Editing a minibinder against a Serratia tail fiber assembly protein

The starting design is a 72-residue minibinder with three helices, two of which lie against its target, a tail fiber assembly protein from Serratia. Every structure and binding effect described here is a computed prediction, and none has been measured.

The target sequence: MNINKKTEDGSMIGPHLEETKANYYFSPSELVFLAGVMKKDYVIAGSWPKDAKPVLDAVYERYTANPPEGMLRGANENGEPCWIKAPPPTQEELSALASRKKDRCMQQAESVIAPLARAARLGIATEGEKTALMQWETYSVMVNRVDVCKAPDIDWPEVPSVA

The starting binder: QSYQRFYDRFGPAEADRRARLAKAGRLSDENFIQFLREIKAIRDDYKAGKLSEREAQEQLEEAYEAWKRRSQ

The two are predicted to dock like this:
């Protein structure tokens, strides 16, 4: 005998109470989680997935944490979240990652070189500054020569030691 | 990184942000509902193959940042 019924109109008790108590929902088709406190807004916007199912808090925490290496979130045949192998990156994705790294390395080199070069041109650079300048300018030249289209087979120049 | 991680940004963190904005009197239901419609449209375009994963992530980020600025 279920004793959680309390209203005179029993038609409002069961499903409504279960929906309002769930903290998190998972949509197997969208592979996303949704907070229960936002459900009203999603429904008004017309964007609450029809297949959203309540999940335990622990399930939410597990599958919204950083995935294990090489994995991403999927759904099993029961509509539950699970880890699946990530597809390998495309050549376009690999080249884009390399291009961003190249830009970052060039910006770092420019920021280090500028004050050292200024000290050298003014004739006030220390011997350590002259050595660092040569190392960073060499590094900058080598980074600029990187061909990002050869990703992931790129021999990145070693970042100079700051001494 | 992935489309899923950007879409997840609208879960419990957004529920907490909404509660803080409501307490401060800054939350507008119309702004948030418009934001939800925008991200649904981006998702639908992504699923239809009209957007790459990278393009969809960029558009989600733009929509989120615009909503944050409107909601400050």
């Amino acid at each position: 005998m279920n004793i959680n019924k309390k209203t005179e109109d029993g038609s409002m008790i069961g499903p409504h109470l279960e929906e309002t108590k769930a903290n998190y929902y998972f949509s197997p088709s969208e592979l996303v989680f949704l907070a229960g406190v936002m459900k009203k807004d999603y429904v008004i916007a017309g964007s609450w997935p029809k297949d959203a199912k309540p999940v335990l808090d622990a399930v939410y925490e597990r599958y919204t944490a950083n995935p294990p290496e090489g994995m991403l979130r999927g759904a099993n045949e029961n509509g539950e979240p699970c880890w699946i192998k990530a597809p390998p990156p495309t050549q376009e994705e690999l080249s884009a990652l390399a291009s961003r790294k190249k830009d970052r390395c060039m910006q770092q080199a420019e920021s280090v070189i500028a004050p050292l070069a200024r000290a050298a041109r003014l004739g006030i650079a220390t011997e350590g500054e002259k050595t660092a300048l040569m190392q960073w300018e060499t590094y900058s030249v080598m980074v600029n020569r990187v061909d990002v289209c050869k990703a992931p087979d790129i021999d990145w120049p070693e970042v100079p030691s700051v001494a | 990184q992935s489309y899923q991680r950007f879409y997840d940004r609208f879960g419990p963190a957004e529920a907490d942000r909404r509660a803080r904005l409501a307490k401060a009197g800054r939350l507008s239901d119309e702004n948030f509902i418009q934001f939800l419609r925008e991200i649904k449209a981006i998702r639908d375009d992504y699923k239809a193959g009209k957007l790459s994963e990278r393009e969809a992530q960029e558009q989600l980020e733009e929509a989120y940042e615009a909503w944050k600025r409107r909601s400050q």

On the binder's first helix, Tyr7 rests on target Val32 and Glu14 on target Met38, while Asp8 and Arg18 form salt bridges with target Arg73 and Asp41. On the second helix, Phe32, Ile33, Leu36, Arg37 and Lys40 cover the target from Met38 to Ser47, and Arg43 and Lys47 both pair with target Glu30. Negative charges face each other in two places: binder Asp29 near target Asp41, and binder Glu53 near target Glu93. Each new design edits the current lead, the best binder so far.

The first design has threonine in place of both Arg5 and Asp8, glycine in place of Ala15 and lysine in place of Leu36. It ranks far worse than the start, and the model cannot place it reliably. The edits remove the partner of target Arg73 and put a charge where leucine lay against target Asp41, Tyr42 and Ala45. Glycine also tends to weaken helices, so there are several possible causes.

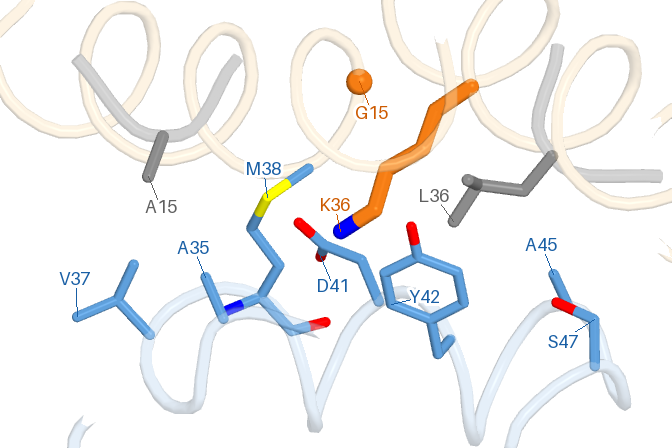
Lysine in place of Leu36 and glycine in place of Ala15, laid onto the earlier pose, with old side chains gray, new ones orange and target residues, including Met38, Tyr42 and Ala45, blue. Here and below, any dashes link polar atoms that lie close in one sampled model; the text goes by what most predictions agree on, which may be fewer bonds.

With glutamate in place of Arg5, aspartate in place of Phe10, isoleucine in place of Arg37 and glutamine in place of Arg54, the next design is much less likely to bind, by the model. No dependable pose emerges. Of the four, only Arg37 had substantial contacts, touching target Ala45 and hydrogen bonding to the backbone of target Ile44. An isoleucine side chain cannot make that bond, though the other edits may contribute too.

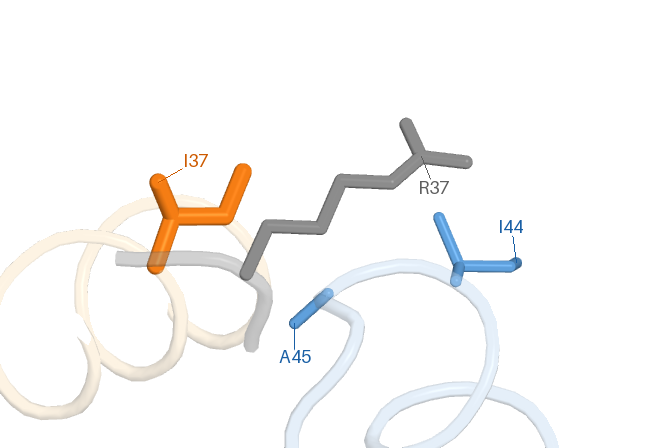
Isoleucine in place of Arg37, beside target Ile44 and Ala45.

Alanine in place of Glu14 is predicted to be beneficial. This first-helix position touches target Met38 before and after, and binder Asp8 gains a contact with target Thr64. A small nonpolar group plausibly suits the methionine better than a carboxylate, which prefers to be surrounded by water. This design becomes the current lead.

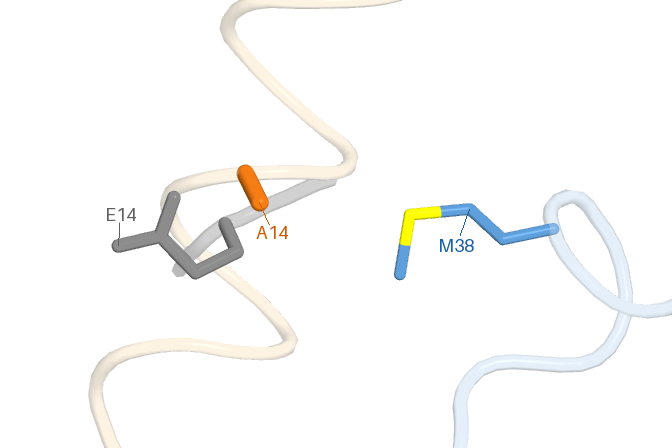
Alanine in place of Glu14, beside target Met38.

Alanine in place of Tyr7, on the same helix, is expected to reduce affinity sharply. The tyrosine lay against target Val32, whereas alanine makes no lasting contact, and binder Glu53 again sits near the like charge of target Glu93. The likely lesson is that this hydrophobic spot needs a side chain large enough to reach it.

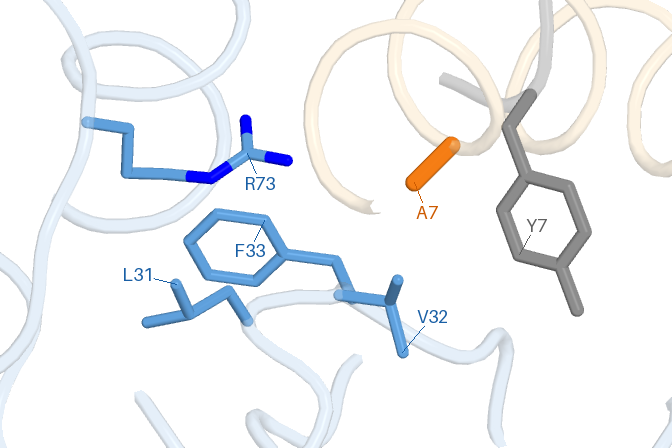
Alanine in place of Tyr7, with target Leu31, Val32, Phe33 and Arg73.

Threonine in place of Arg18 is predicted to be very damaging. In the current lead, the arginine runs along target Met38 and forms a salt bridge with target Asp41. Short, neutral threonine only grazes the methionine and loses the bridge, suggesting that reach and charge are both useful here.

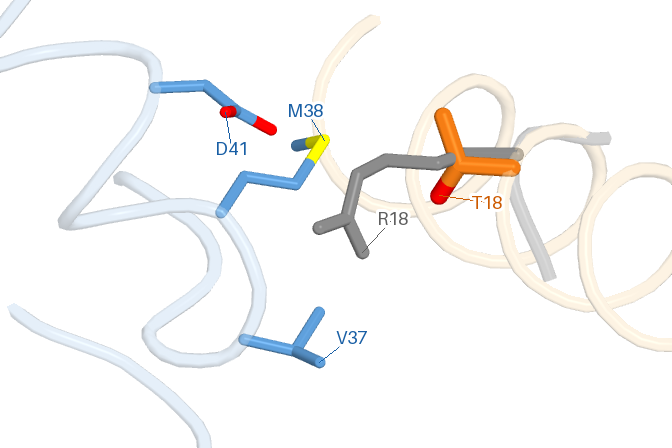
Threonine in place of Arg18, with target Val37, Met38 and Asp41.

A design with aspartate in place of Arg18 ranks worse. The same two contacts disappear and the binder shifts. Its Asp8 leaves target Thr64, its Phe32 meets target Tyr42, and its Gln4 and Ser28 gain hydrogen bonds to the target's Arg73 backbone and Asp41, respectively. These new contacts may explain why reversing the charge costs less than threonine does, but both results argue for keeping the arginine.

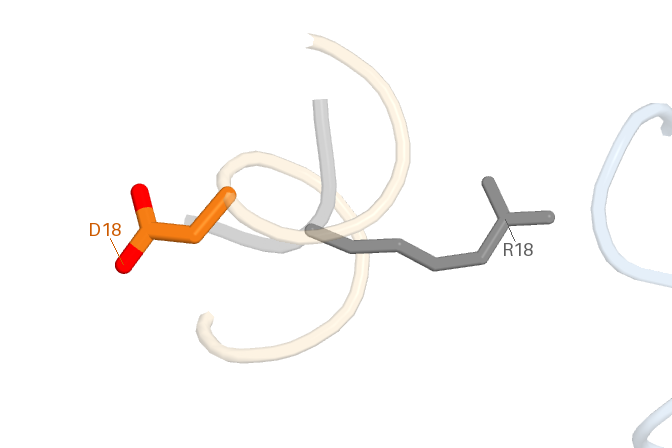
Aspartate in place of Arg18, with the old binder laid onto the new pose.

Next come aspartate in place of Gln4, methionine in place of Ile33, histidine in place of Lys40 and valine in place of Lys47. Together they are predicted to be strongly deleterious. The binder sits differently, and none of the new residues keeps steady contact. Gone are the fit of Ile33 against target Asp41, Ile44 and Ala45, that of Lys40 against target Gly46 and Ser47, and the bridge from Lys47 to target Glu30. Their separate costs are unknown.

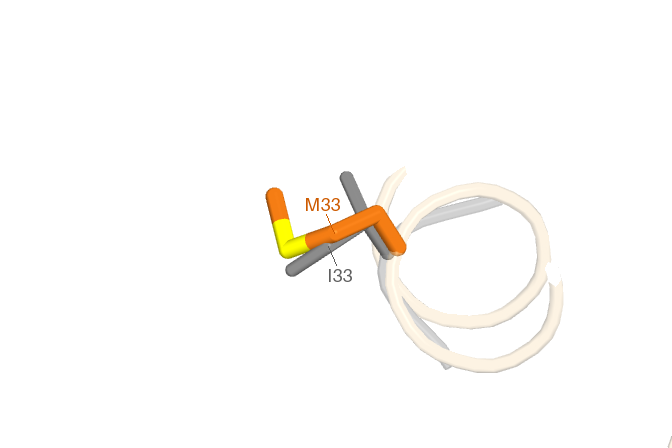
Methionine in place of Ile33, with the old binder laid onto the new pose.

Tyrosine in place of Asp29, on the second helix, is expected to enhance affinity. The aspartate held a negative charge close to target Asp41. Tyrosine instead hydrogen bonds to that residue and lies against both it and target Ile44. Nearby, binder Arg18 settles against target Asp41, and binder Leu36 reaches target Met38. Trading repulsion for a hydrogen bond and packing probably explains the gain. Tyr29 joins Ala14 in the current lead.

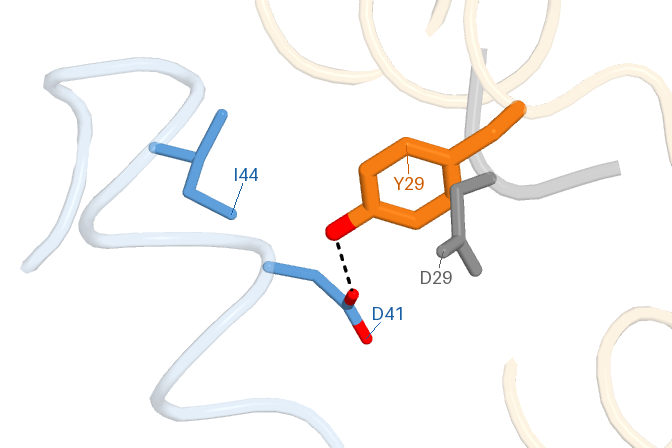
Tyrosine in place of Asp29, beside target Asp41 and Ile44.

Tyrosine in place of both Ala15 and Arg43, threonine in place of Leu36 and glutamate in place of Arg54 give a design that ranks far worse. Its position on the target is uncertain. It gives up a salt bridge to target Glu30, shortens the central leucine and adds bulk where alanine met target Met38, any of which could be responsible.

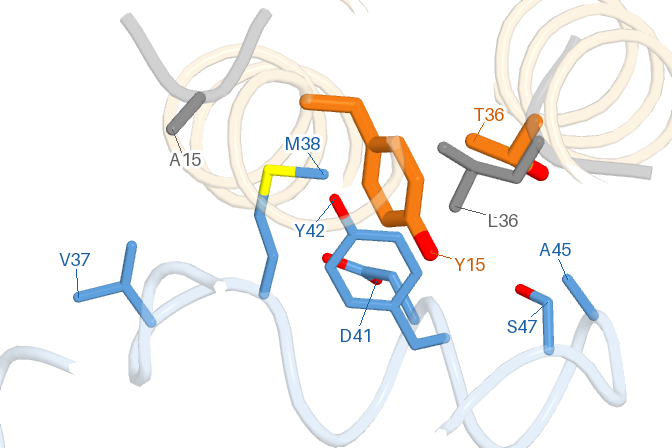
Threonine in place of Leu36 and tyrosine in place of Ala15, laid onto the earlier pose near target Met38, Asp41, Tyr42 and Ala45.

Another design carries histidine in place of Gln4, lysine in place of Ala14, glutamate in place of Ala15 and methionine in place of Leu36. By the model, it is far less likely to bind, and no trustworthy arrangement is found. Two long, charged side chains replace alanines beside target Met38, which may suit that nonpolar surface poorly. But the leucine also changes, as does the glutamine that touched target Leu31 and Arg73, so the cause stays open.

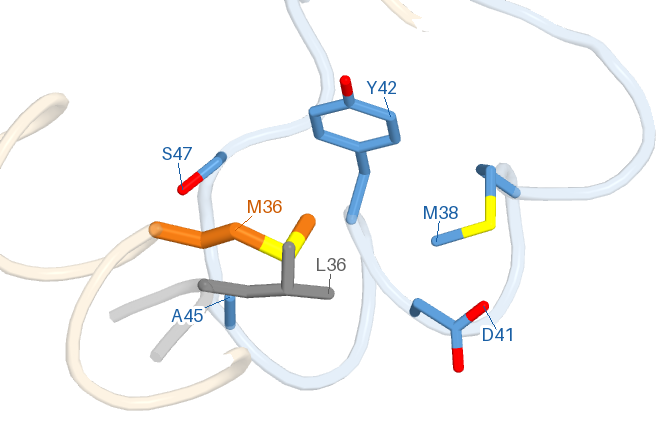
Methionine in place of Leu36, with target Met38, Asp41, Tyr42 and Ala45.

Tryptophan in place of Arg54, on the third helix, is predicted to be neutral. The arginine sat near the like charge of target Arg100, and tryptophan has no regular partner. Elsewhere, binder Lys47 gains a hydrogen bond to the backbone of target Ser29, while binder Asp44 nears the equally negative target Glu30. These changes may be minor or may cancel, and the edit is not kept.

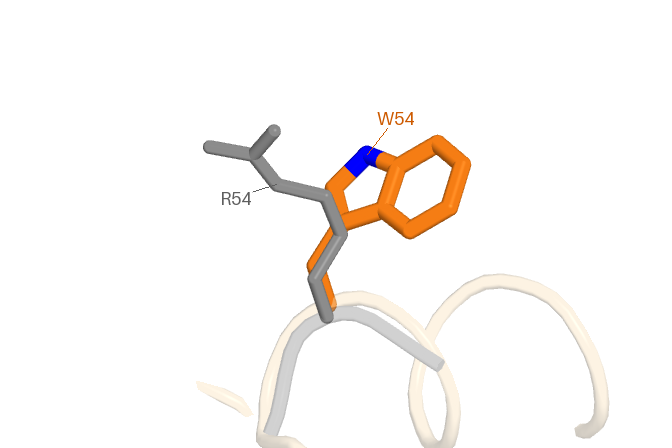
Tryptophan in place of Arg54, with the old binder laid onto the new pose.

Glutamine in place of Arg5 is predicted to be tolerated, with no clear gain. The arginine had no stable contact, the glutamine merely brushes target Pro67, and binder Ala14 sits more snugly on target Met38. Little changes at the interface, and the current lead stands.

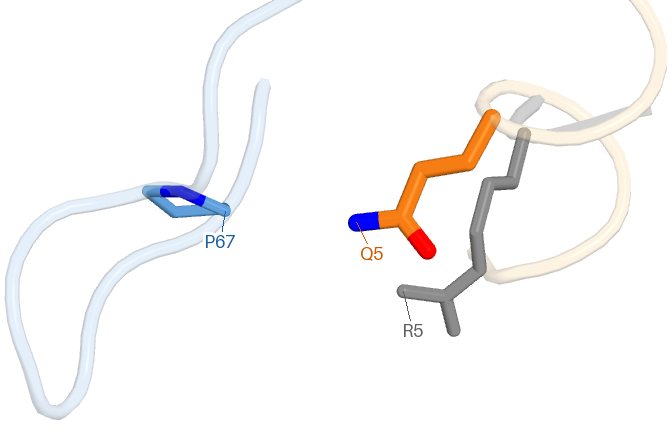
Glutamine in place of Arg5, beside target Pro67.

The combination of glutamate in place of Gln4, histidine in place of both Ala15 and Leu36, and tyrosine in place of Arg37 is expected to reduce affinity greatly. The model settles on no convincing pose. Binder Leu36 and Arg37 both lay against target Ala45, and the arginine bonded to the backbone of target Ile44. Two rings may fit there poorly, although the first-helix edits could also matter.

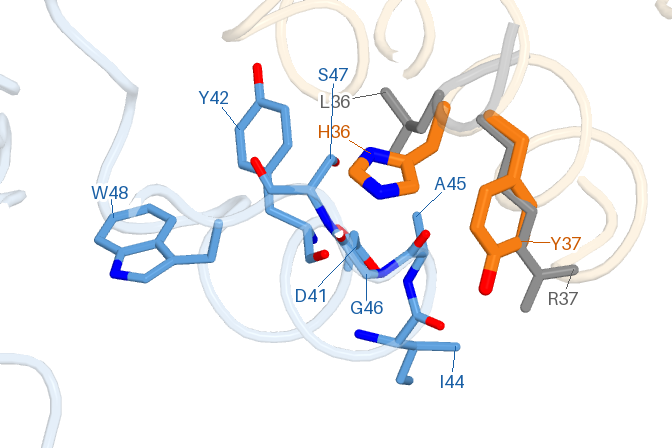
Tyrosine in place of Arg37 and histidine in place of Leu36, laid onto the earlier pose near target Asp41, Tyr42, Ile44 and Ala45.

With only phenylalanine in place of Leu36, the binder ranks far worse. The ring still touches target Met38, Asp41 and Tyr42 but loses target Ala45, and binder Arg37 loses its hydrogen bond to the backbone of target Ile44. Both side chains are hydrophobic, so shape seems to be the issue. This fits the poor results of the combined designs that replace Leu36, without proving their cause.

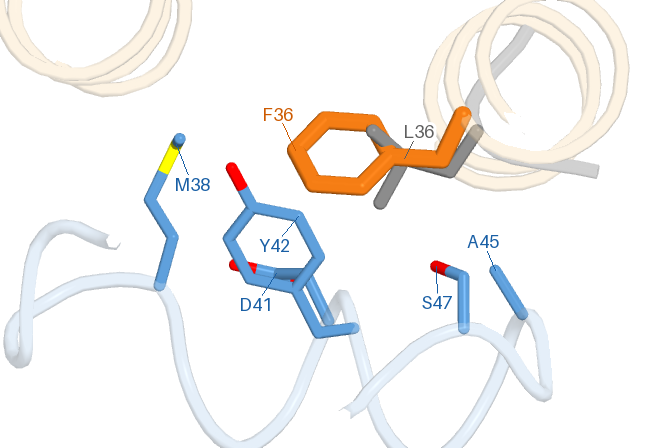
Phenylalanine in place of Leu36, with target Met38, Asp41, Tyr42 and Ala45.

Phenylalanine in place of Tyr3, glutamine in place of Arg5, isoleucine in place of Pro12 and arginine in place of Lys47 are together predicted to be advantageous. Binder position 3 remains without a steady contact, and position 12 still only skims target Tyr60. Gln5 now hydrogen bonds to target Asn66. Arg47 stays against target Glu30 but trades the salt bridge for a hydrogen bond to the backbone of target Ser29.

Binder Gln4 and Arg43 also gain hydrogen bonds to the target backbone, at Arg73 and Glu30. Against that, some packing around target Met38 and Asp41 is lost, and binder Glu53 approaches target Glu93. The new bonds may outweigh these costs, but no single edit can be credited, and Gln5 alone made no clear difference. All four pass into the current lead.

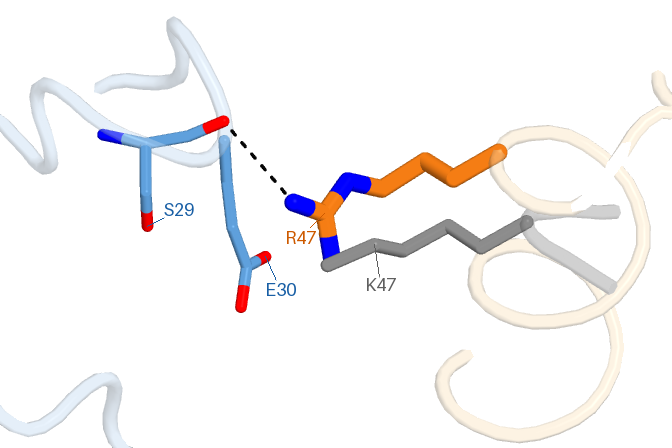
Arginine in place of Lys47, beside target Ser29 and Glu30.

A design with arginine in place of Lys50 ranks about the same. Neither side chain engages the target from this loop and the charge is unchanged, so the result is unsurprising. The current lead keeps its lysine.

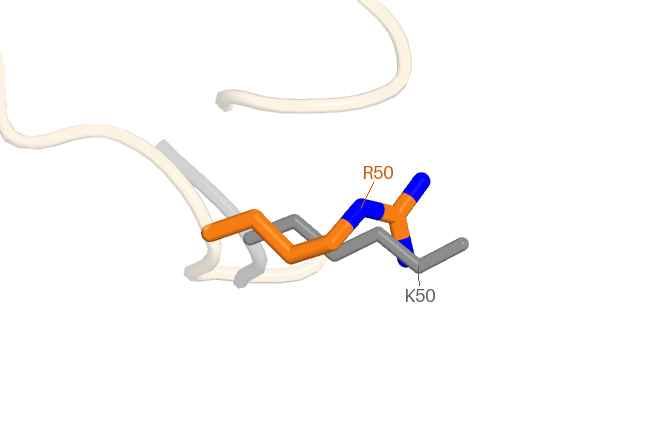
Arginine in place of Lys50, with no target residue near enough to draw.

Tryptophan in place of Gln4 is predicted to be deleterious. The glutamine lay against target Arg73 and hydrogen bonded to its backbone, whereas tryptophan rests on target Val32. Binder Arg43 also loses its bond to the backbone of target Glu30. Binder Ala15 and Leu36 regain target Met38, and binder Glu53 moves away from target Glu93, but these changes apparently do not make up for the lost bonds. Gln4 stays.

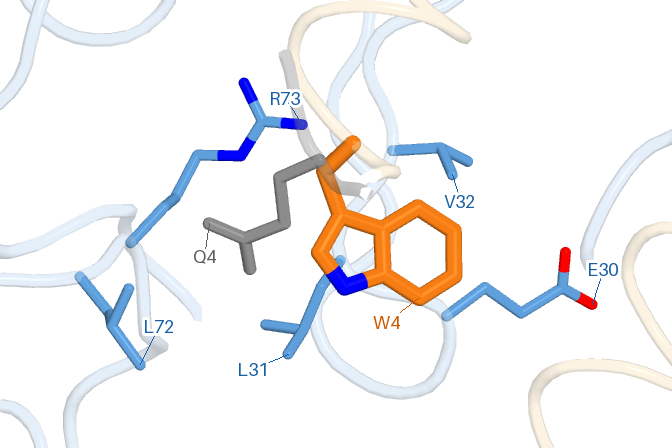
Tryptophan in place of Gln4, with target Leu31, Val32, Leu72 and Arg73.

The best design overall carries Phe3, Gln5, Ile12, Ala14, Tyr29 and Arg47. It ranks far better than the start, and its interface is predicted with confidence.

Its sequence: QSFQQFYDRFGIAAADRRARLAKAGRLSYENFIQFLREIKAIRDDYRAGKLSEREAQEQLEEAYEAWKRRSQ

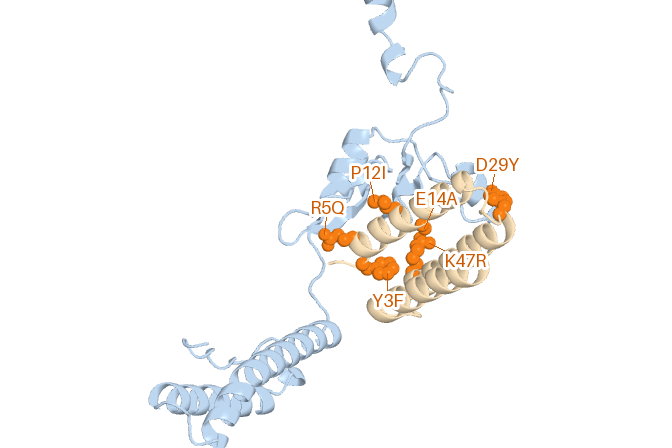
The whole final complex, with the target pale blue, the binder pale orange and the side chains that differ from the start as orange spheres.

The predictions favor a binder that fits closely over the target from Met38 to Ala45, using Phe32, Ile33 and Leu36 for packing and Arg37 for a bond to the target backbone. At binder position 36 they favor leucine, even over another hydrophobic residue such as phenylalanine. Target Asp41 is best met by a long positive side chain at binder position 18 and a neutral, hydrogen-bonding ring at position 29. Target Val32 calls for a large partner such as binder Tyr7, and target Met38 for a small nonpolar one at binder position 14.

Around this center, the favored design uses polar residues: binder Gln4 and Asp8 at target Arg73, binder Gln5 at target Asn66, and binder Arg43 and Arg47 around target Ser29 and Glu30. Among these, only Gln4 is supported by a single edit. The predictions discourage acidic residues facing target Asp41, shortening binder Tyr7 or Arg18, and putting bulky rings at binder positions 4 and 36.